Biochemist: The target is a DUF4087 domain-containing protein from Gammaproteobacteria: MKYFVILVSCIIIFSLWPSWSDGPYEVYWIDGEKSLGYSLGEGAYIRRIESPRKMEANEKYISMYACPDDSCGFYYIDKTKDHQFAEASEFVFGPYTKAKFMELQQTMLLPKLDTE

The starting antibody Fv, numbered sequentially along each chain, is: VH: EVQLVESGAEVKKPGASVKVSCKASGYTFTDFLMHWVRQAPGQRLEWMGWIDPEDGYTKYSQKFQDRVTITRDTSASTAYMELSSLRSEDTAIYYCARSPVAYDVLRAGLRLTAIDYWGQGTLVTVSS VL: QSALTQPASVSGSPGQSITISCTGTSSLVGRDYLVSWFQQHPGKAPKLMLYDNSKRPSGVSSRFSGSKSGNTASLTISGLQAEDEADYYCSSAASGYRLVFGGGTKLTVL

In silico complex, binder last:
């Protein structure tokens, strides 16, 4: 009885956790697709980038490979410029080609992605 | 450079209808809910409803639901509020205002967030 | 008859601190609800001063602070200045994805 209740509680809690997170940024499953959201707390979030595949974060940036609308490219987010009311052009940059993104990784010290 | 620019002041007779427009610029129109809020002279703010510009879904205040219609034209980045069967107590400034579209993780539905930007307001006068 | 109750008026002298309350009559101001505060000068559109109970948008003075305890949200203005004289409104979400405003509080700086 006690272990059954604990198991069910753990399953429910585990299914509510994001598959990836970094500060307020969390990846959720929405209708069979991943979505990178900006958490507002209390179970609320704003969409940021749809269909993320690869993500890495450092203190200032998130590097990402994503396929919004089935069109894939490389992106980065400047976390220091993002907030609840931010306009996308202030903090989301991309899509870039692989070659251009690798150049940006070096010049801006973006988090390294496995680009294989 | 977010802007919400509303249509000009209007004078109406009782029983008529009014349609106020709100043209958005400087942001992605479909990323923000558009609210309509009115304020009679010397009175408090009254929320009338909102529209999600992406799909046109609306939610109305119970007070206004029988008389208000909120619409949008995404190609013009413009929201509209129409109030019918006007009475003298409908004399007010009508504001459009935006809030980020947000979602609820658990309920897979919309979550209301803070309004961050307001239009300049449209005075509608209903003269007897 | 707002579901969010605010005092009709408050007053203070320059340099003082004042607090404006916003009390819900139902689960409008509870643990899971986020309160916003708006300042409105005569003839102007409202301006967002606080969101998510206590967060300041860019450009809002740190003299404005917010808190929530039980079913009461509070806006506190420290170092009161003449330009703070305005109407103040709280807002929160109601059930059914509807927004509610408080009745408003007129702040007078004497």
């Amino acid at each position: 009885m006690k272990y059954f209740v604990i198991l069910v509680s753990c399953i429910i809690i585990f299914s509510l956790w994001p598959s990836w997170s970094d500060g307020p940024y969390e990846v959720y499953w929405i209708d069979g697709e991943k979505s990178l959201g900006y958490s507002l707390g209390e179970g609320a979030y704003i969409r940021r980038i749809e269909s993320p595949r690869k993500m890495e974060a450092n203190e200032k940036y998130i590097s990402m490979y994503a396929c919004p609308d089935d069109s894939c490219g490389f992106y980065y987010i400047d976390k220091t410029k993002d907030h609840q009311f931010a306009e996308a052009s202030e903090f989301v940059f991309g899509p870039y080609t692989k070659a251009k993104f690798m150049e940006l990784q070096q010049t801006m010290l973006l988090p390294k992605l496995d680009t294989e | 450079e977010v802007q919400l620019v509303e249509s000009g002041a209007e004078v109406k007779k009782p029983g008529a209808s009014v349609k106020v427009s709100c043209k958005a610029s400087g942001y992605t129109f479909t990323d923000f809910l558009m609210h309509w809020v009115r304020q009679a002279p010397g009175q408090r703010l009254e929320w009338m409803g909102w529209i999600d510009p992406e799909d046109g879904y609306t939610k109305y205040s119970q007070k206004f639901q029988d008389r208000v219609t909120i619409t949008r034209d995404t190609s013009a980045s413009t929201a509209y509020m129409e109030l019918s069967s006007l009475r003298s107590e409908d004399t007010a400034i009508y504001y459009c205002a935006r809030s980020p579209v947000a979602y609820d993780v658990l309920r897979a539905g919309l979550r209301l967030t803070a309004i961050d930007y307001w239009g300049q307001g449209t005075l509608v006068t209903v003269s007897s | 008859q707002s579901a969010l109750t605010q005092p009709a008026s408050v007053s203070g002298s320059p340099g003082q601190s004042i607090t404006i309350s916003c009390t819900g009559t139902s689960s409008l101001v509870g643990r899971d609800y986020l309160v916003s505060w708006f300042q409105q000068h005569p003839g102007k559109a409202p301006k967002l001063m606080l969101y998510d109970n206590s967060k300041r948008p860019s450009g809002v003075s740190s003299r404005f602070s917010g808190s929530k305890s039980g079913n009461t949200a509070s806006l506190t203005i420290s170092g009161l200045q003449a330009e703070d004289e305005a109407d103040y409104y709280c807002s929160s979400a109601a059930s059914g994805y509807r927004l509610v405003f408080g009745g408003g509080t007129k702040l007078t700086v004497l």

Structural biologist: All structures and effects here are computed predictions, with no experimental confirmation.

Biochemist: Does VH P100W with VL L34H do anything to binding?

Structural biologist: Yes, it greatly weakens predicted binding. P100 in CDR-H3 nestles against target I46, Q84 and F85, while L34 in CDR-L1 grazes target E42. The mutant has no reliable pose. Tryptophan may be too bulky, but the two effects can't be separated.

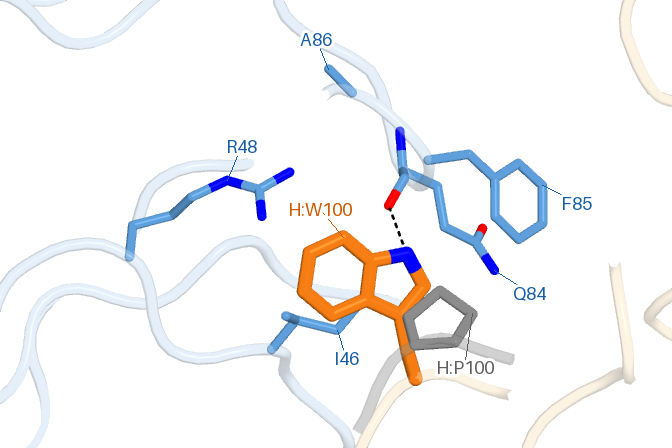
VH P100W near target I46, Q84 and F85, with the old side chain gray, the new one orange and target residues blue. Each close-up shows one of several predicted models, with close polar atoms joined by dashes; the text counts only contacts that most of the models share.

Biochemist: What's the verdict on VH Y27D with VH A114Y?

Structural biologist: Unfavourable, with weaker predicted binding. Y27 in CDR-H1 brushes target E87, and A114 in CDR-H3 rests on target F85. Neither replacement holds a contact, and the pose changes, perhaps through charge repulsion or crowding.

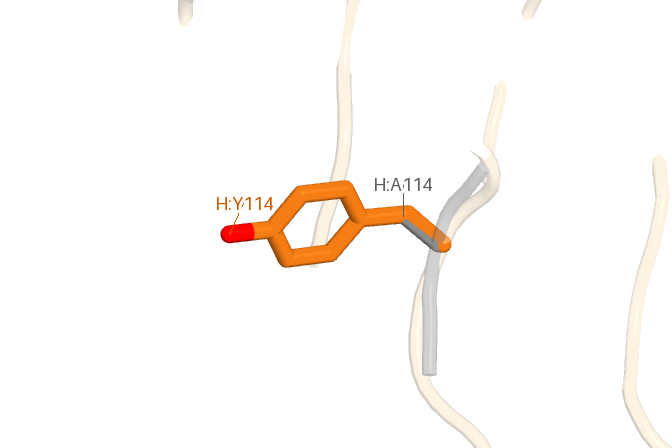
VH A114Y, with the old binder laid onto the new pose and no target residue close enough to draw.

Biochemist: Does VL L34K strengthen or weaken the complex?

Structural biologist: It strengthens the modelled complex and becomes the current lead. Leucine only skims target E42, whereas lysine hydrogen-bonds to the backbone of target L40. A positive charge probably also suits the acidic E42.

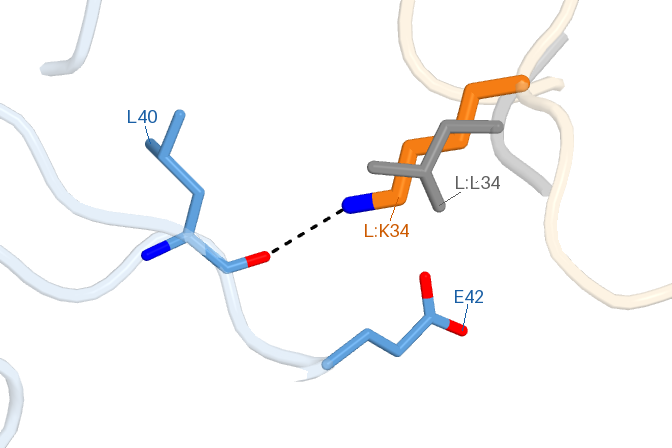
VL L34K beside target L40 and E42.

Biochemist: Could VH F32T with VL Y51P cost the binder some grip?

Structural biologist: Yes, the predicted grip loosens drastically. F32 in CDR-H1 lightly touches target F85 and A86, and framework Y51 lies against target Q84 and F85. With both rings gone, no dependable pose emerges. Proline may also distort the framework.

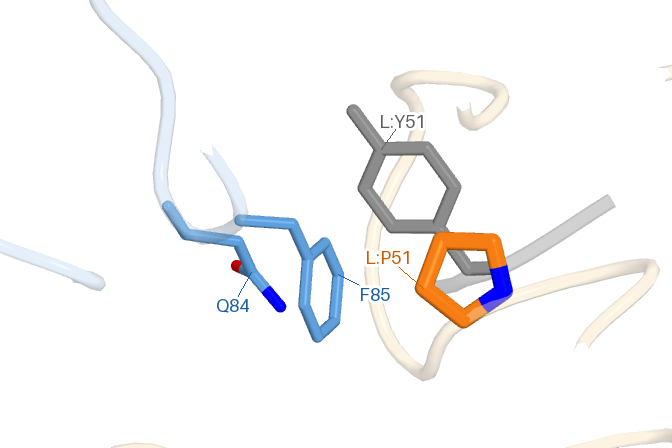
VL Y51P beside target Q84 and F85.

Biochemist: Which way does binding move with VH L106R and VL D52S?

Structural biologist: Upward in the prediction, so both join the current lead. Position 106 in CDR-H3 has no stable contact before or after, and position 52 in CDR-L2 still just grazes target Q84. Contacts don't explain the gain, though a more positive binder may suit this acidic surface.

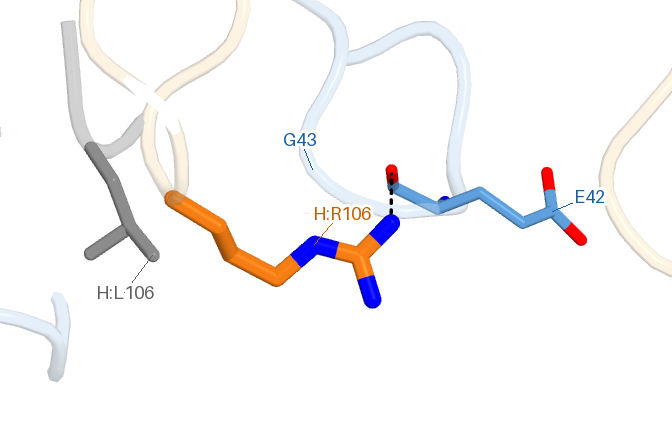
VH L106R near target E42 and G43.

Biochemist: Would dropping VH R107K with VL L99F from the panel mean missing a better binder?

Structural biologist: Yes, predicted binding improves, and this becomes the current lead. Neither position, in CDR-H3 and CDR-L3 respectively, holds a target contact before or after. Elsewhere, VH T28 gains a backbone hydrogen bond to target E87, so the benefit may be indirect.

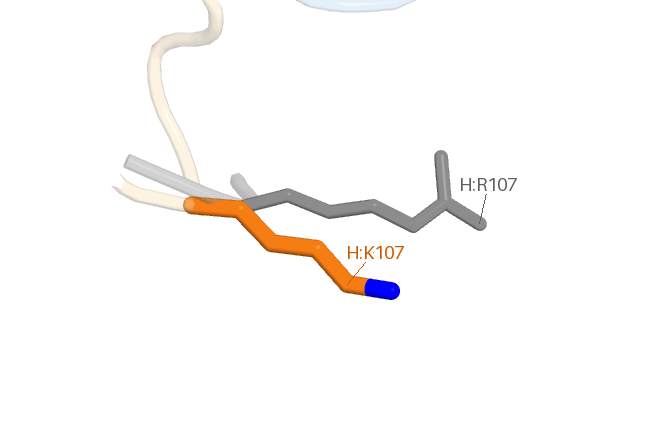
VH R107K, with no target residue close enough to draw.

Biochemist: Does VH Y27H with VH D116S affect binding at all?

Structural biologist: Yes, it's predicted to weaken it. Histidine sits more closely on target E87 than tyrosine does, serine keeps the aspartate's CDR-H3 contact with target F85, and VH R98 gains a hydrogen bond to F85's backbone. Those contacts don't account for the decline.

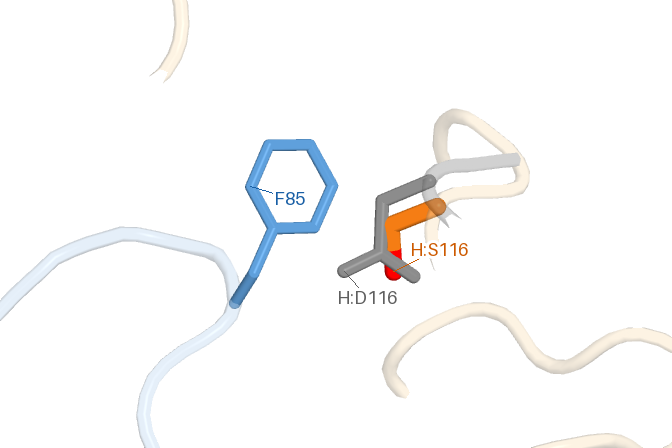
VH D116S beside target F85.

Biochemist: What's the verdict on VH R111M with VL Y51H?

Structural biologist: Very unfavourable, with much weaker predicted binding. In CDR-H3, methionine keeps the arginine's contact with target A44 but loses its hydrogen bond to target E42's backbone. The smaller histidine retains target F85 but loses Q84. Either loss could matter.

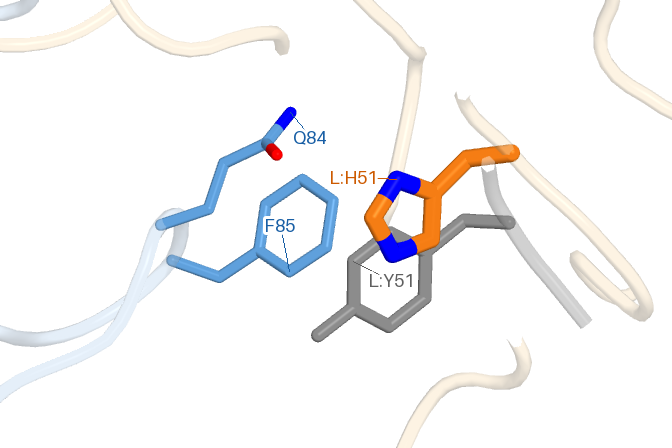
VL Y51H beside target Q84 and F85.

Biochemist: Does VH R111V with VL K34L strengthen or weaken the complex?

Structural biologist: It sharply weakens the modelled complex. Valine touches target A44 but loses the E42 backbone bond. Restoring leucine removes both the hydrogen bond to target L40 and the salt bridge that K34 makes with E42 in the current lead. VH Y27 settles onto target E87, but two positive charges have left the E42 loop.

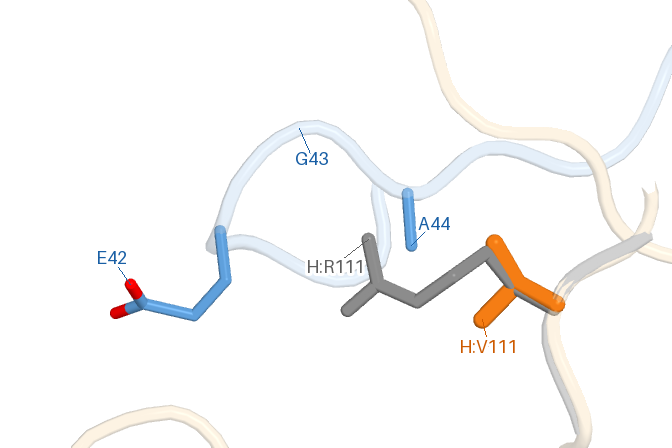
VH R111V beside target E42, G43 and A44.

Biochemist: Could VH A114R cost some grip?

Structural biologist: Yes, the predicted grip loosens severely. Alanine fits against target F85, while arginine yields no trustworthy pose. I infer there is too little room for a long, charged side chain.

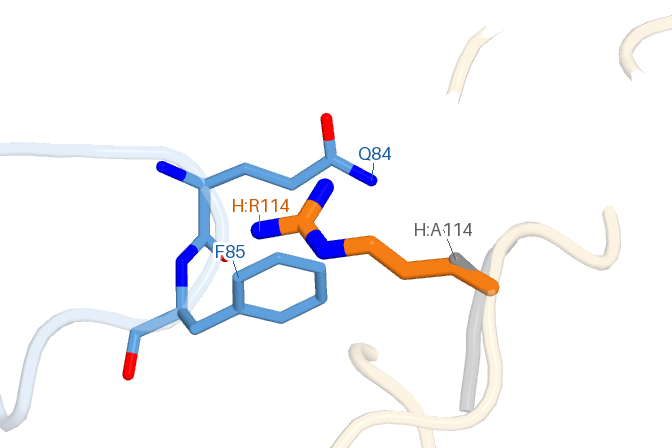
VH A114R laid onto the earlier design's pose, near target Q84 and F85.

Biochemist: Which way does binding go with VH T113Y?

Structural biologist: Steeply downward in the prediction. This CDR-H3 threonine touches target L40, and tyrosine also reaches Q84 and F85. VL Y51 gains a hydrogen bond to Q84, and VH Y27 meets target E87. However, VH P100 loses Q84 and VL K34 loses its L40 bond, so the ring seems to displace useful neighbours.

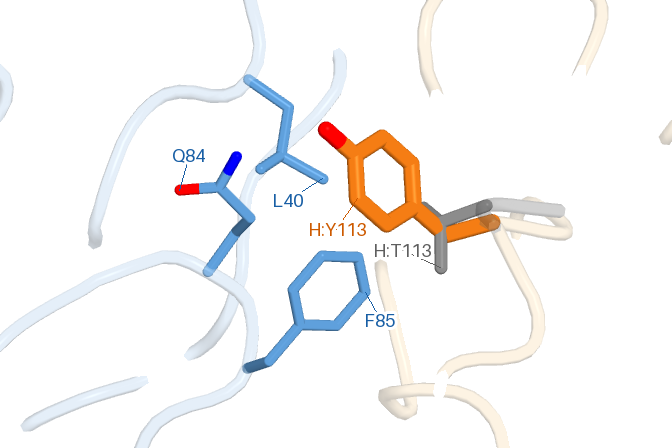
VH T113Y among target L40, Q84 and F85.

Biochemist: Would dropping VH T113L with VH D116Y mean missing a better binder?

Structural biologist: No, predicted binding declines markedly. Leucine adds target I46 to the L40 contact, and tyrosine stays on target F85. Despite new contacts from VH Y27, F32 and R98, VH P100 loses I46 and VH T28 loses both its hydrogen bonds to target E87. The added bulk may shift the fit.

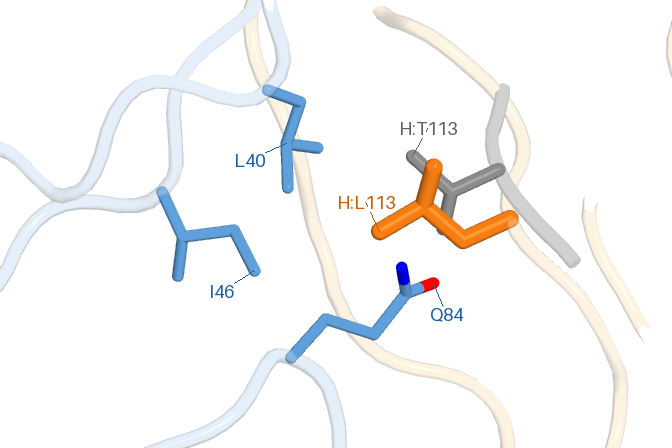
VH T113L among target L40, I46 and Q84.

Biochemist: Does VH A114G with VH D116N do anything to binding?

Structural biologist: Yes, it greatly weakens predicted binding. Asparagine stays on target F85 and VH Y27 closes on target E87, but glycine only skims Q84 and F85. Losing alanine's methyl may leave a gap or loosen the loop, though D116N could contribute.

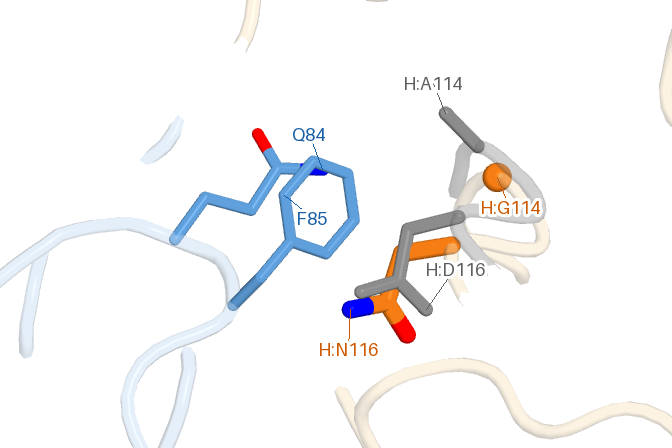
VH A114G and D116N beside target Q84 and F85.

Biochemist: What's the verdict on VH A114P with VL A94L?

Structural biologist: Unfavourable, with weaker predicted binding. Proline still meets target F85, and position 94 in CDR-L3 has no lasting contact either way. Yet VH P100 loses target I46 and Q84, and VL K34 loses its L40 bond, possibly because proline reshapes CDR-H3.

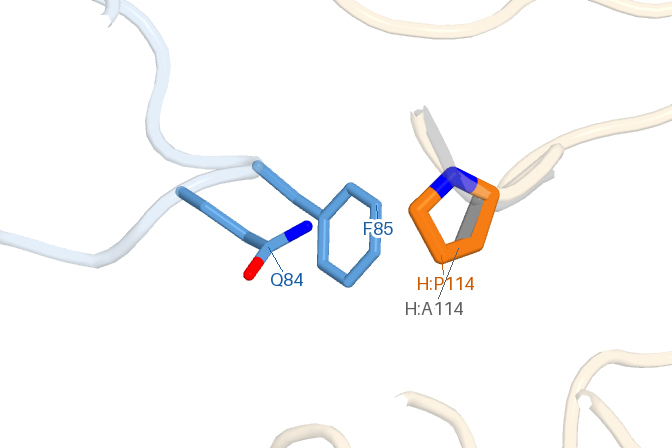
VH A114P beside target Q84 and F85.

Biochemist: Does VH T113I with VH D116R strengthen or weaken the complex?

Structural biologist: It weakens the modelled complex. Isoleucine adds target I46 to L40, and arginine stays on target F85. VH V2, Y27 and F32 gather on target E87, but VH T28 loses its hydrogen bonds there, and VH Y103 loses one to target R47. The extra packing apparently doesn't compensate.

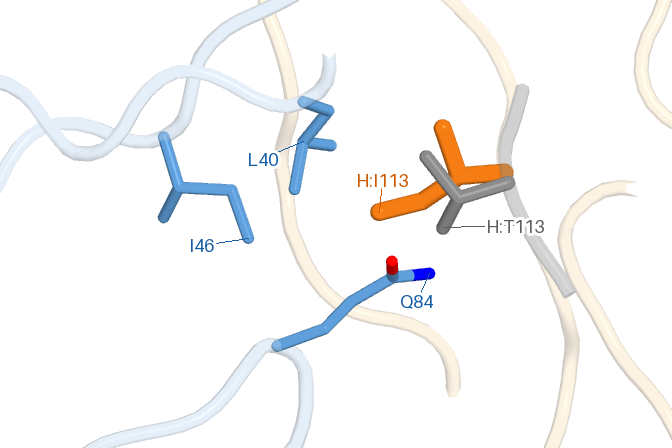
VH T113I among target L40, I46 and Q84.

Biochemist: Could VH R111N cost some grip?

Structural biologist: Yes, the predicted grip loosens. Asparagine keeps target A44 but loses the E42 backbone bond, just as methionine and valine do. This mutation stands alone, so it suggests that arginine's reach or charge matters.

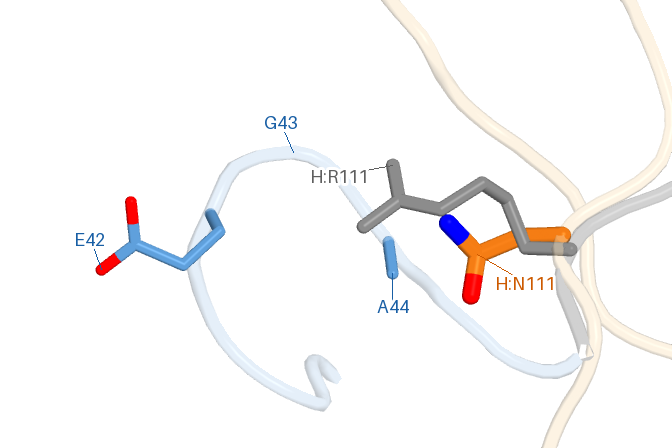
VH R111N beside target E42, G43 and A44.

Biochemist: Which design comes out best overall?

Structural biologist: The current lead, carrying VH L106R and R107K with VL L34K, D52S and L99F. It has a confidently modelled interface and far better predicted binding than the start: VH: EVQLVESGAEVKKPGASVKVSCKASGYTFTDFLMHWVRQAPGQRLEWMGWIDPEDGYTKYSQKFQDRVTITRDTSASTAYMELSSLRSEDTAIYYCARSPVAYDVRKAGLRLTAIDYWGQGTLVTVSS VL: QSALTQPASVSGSPGQSITISCTGTSSLVGRDYKVSWFQQHPGKAPKLMLYSNSKRPSGVSSRFSGSKSGNTASLTISGLQAEDEADYYCSSAASGYRFVFGGGTKLTVL

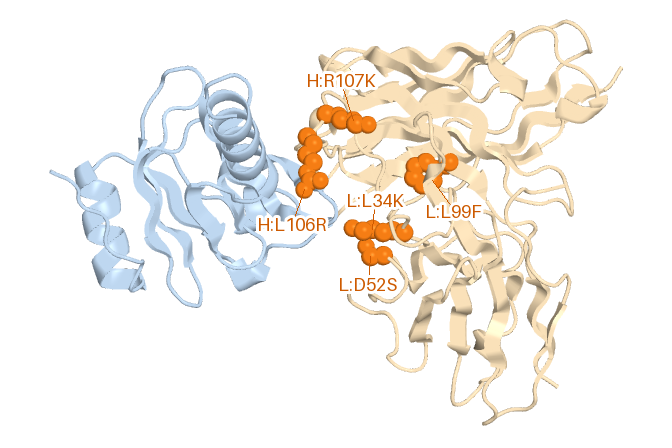
The final complex, with the target pale blue, the binder pale orange and the changed side chains as orange spheres.

Biochemist: So what does this target want from a binder?

Structural biologist: The predictions favour long, positive side chains around target L40 and E42, namely VL K34 and VH R111. Around target I46, Q84 and F85, they favour compact residues at VH P100, T113 and A114, with aromatic VL Y51 and nonpolar VL L48 alongside F85. VH D116 is also best kept, although it never changes alone.

In the model, VH Y103 and V105 make backbone hydrogen bonds with target Y45 and G43, and polar VH T28 bonds to target E87. No mutant varies those positions, so their side-chain preferences remain open.

The predictions disfavour extra bulk at VH 113 or 114, loss of the positive charges near target E42, and added packing that costs existing hydrogen bonds.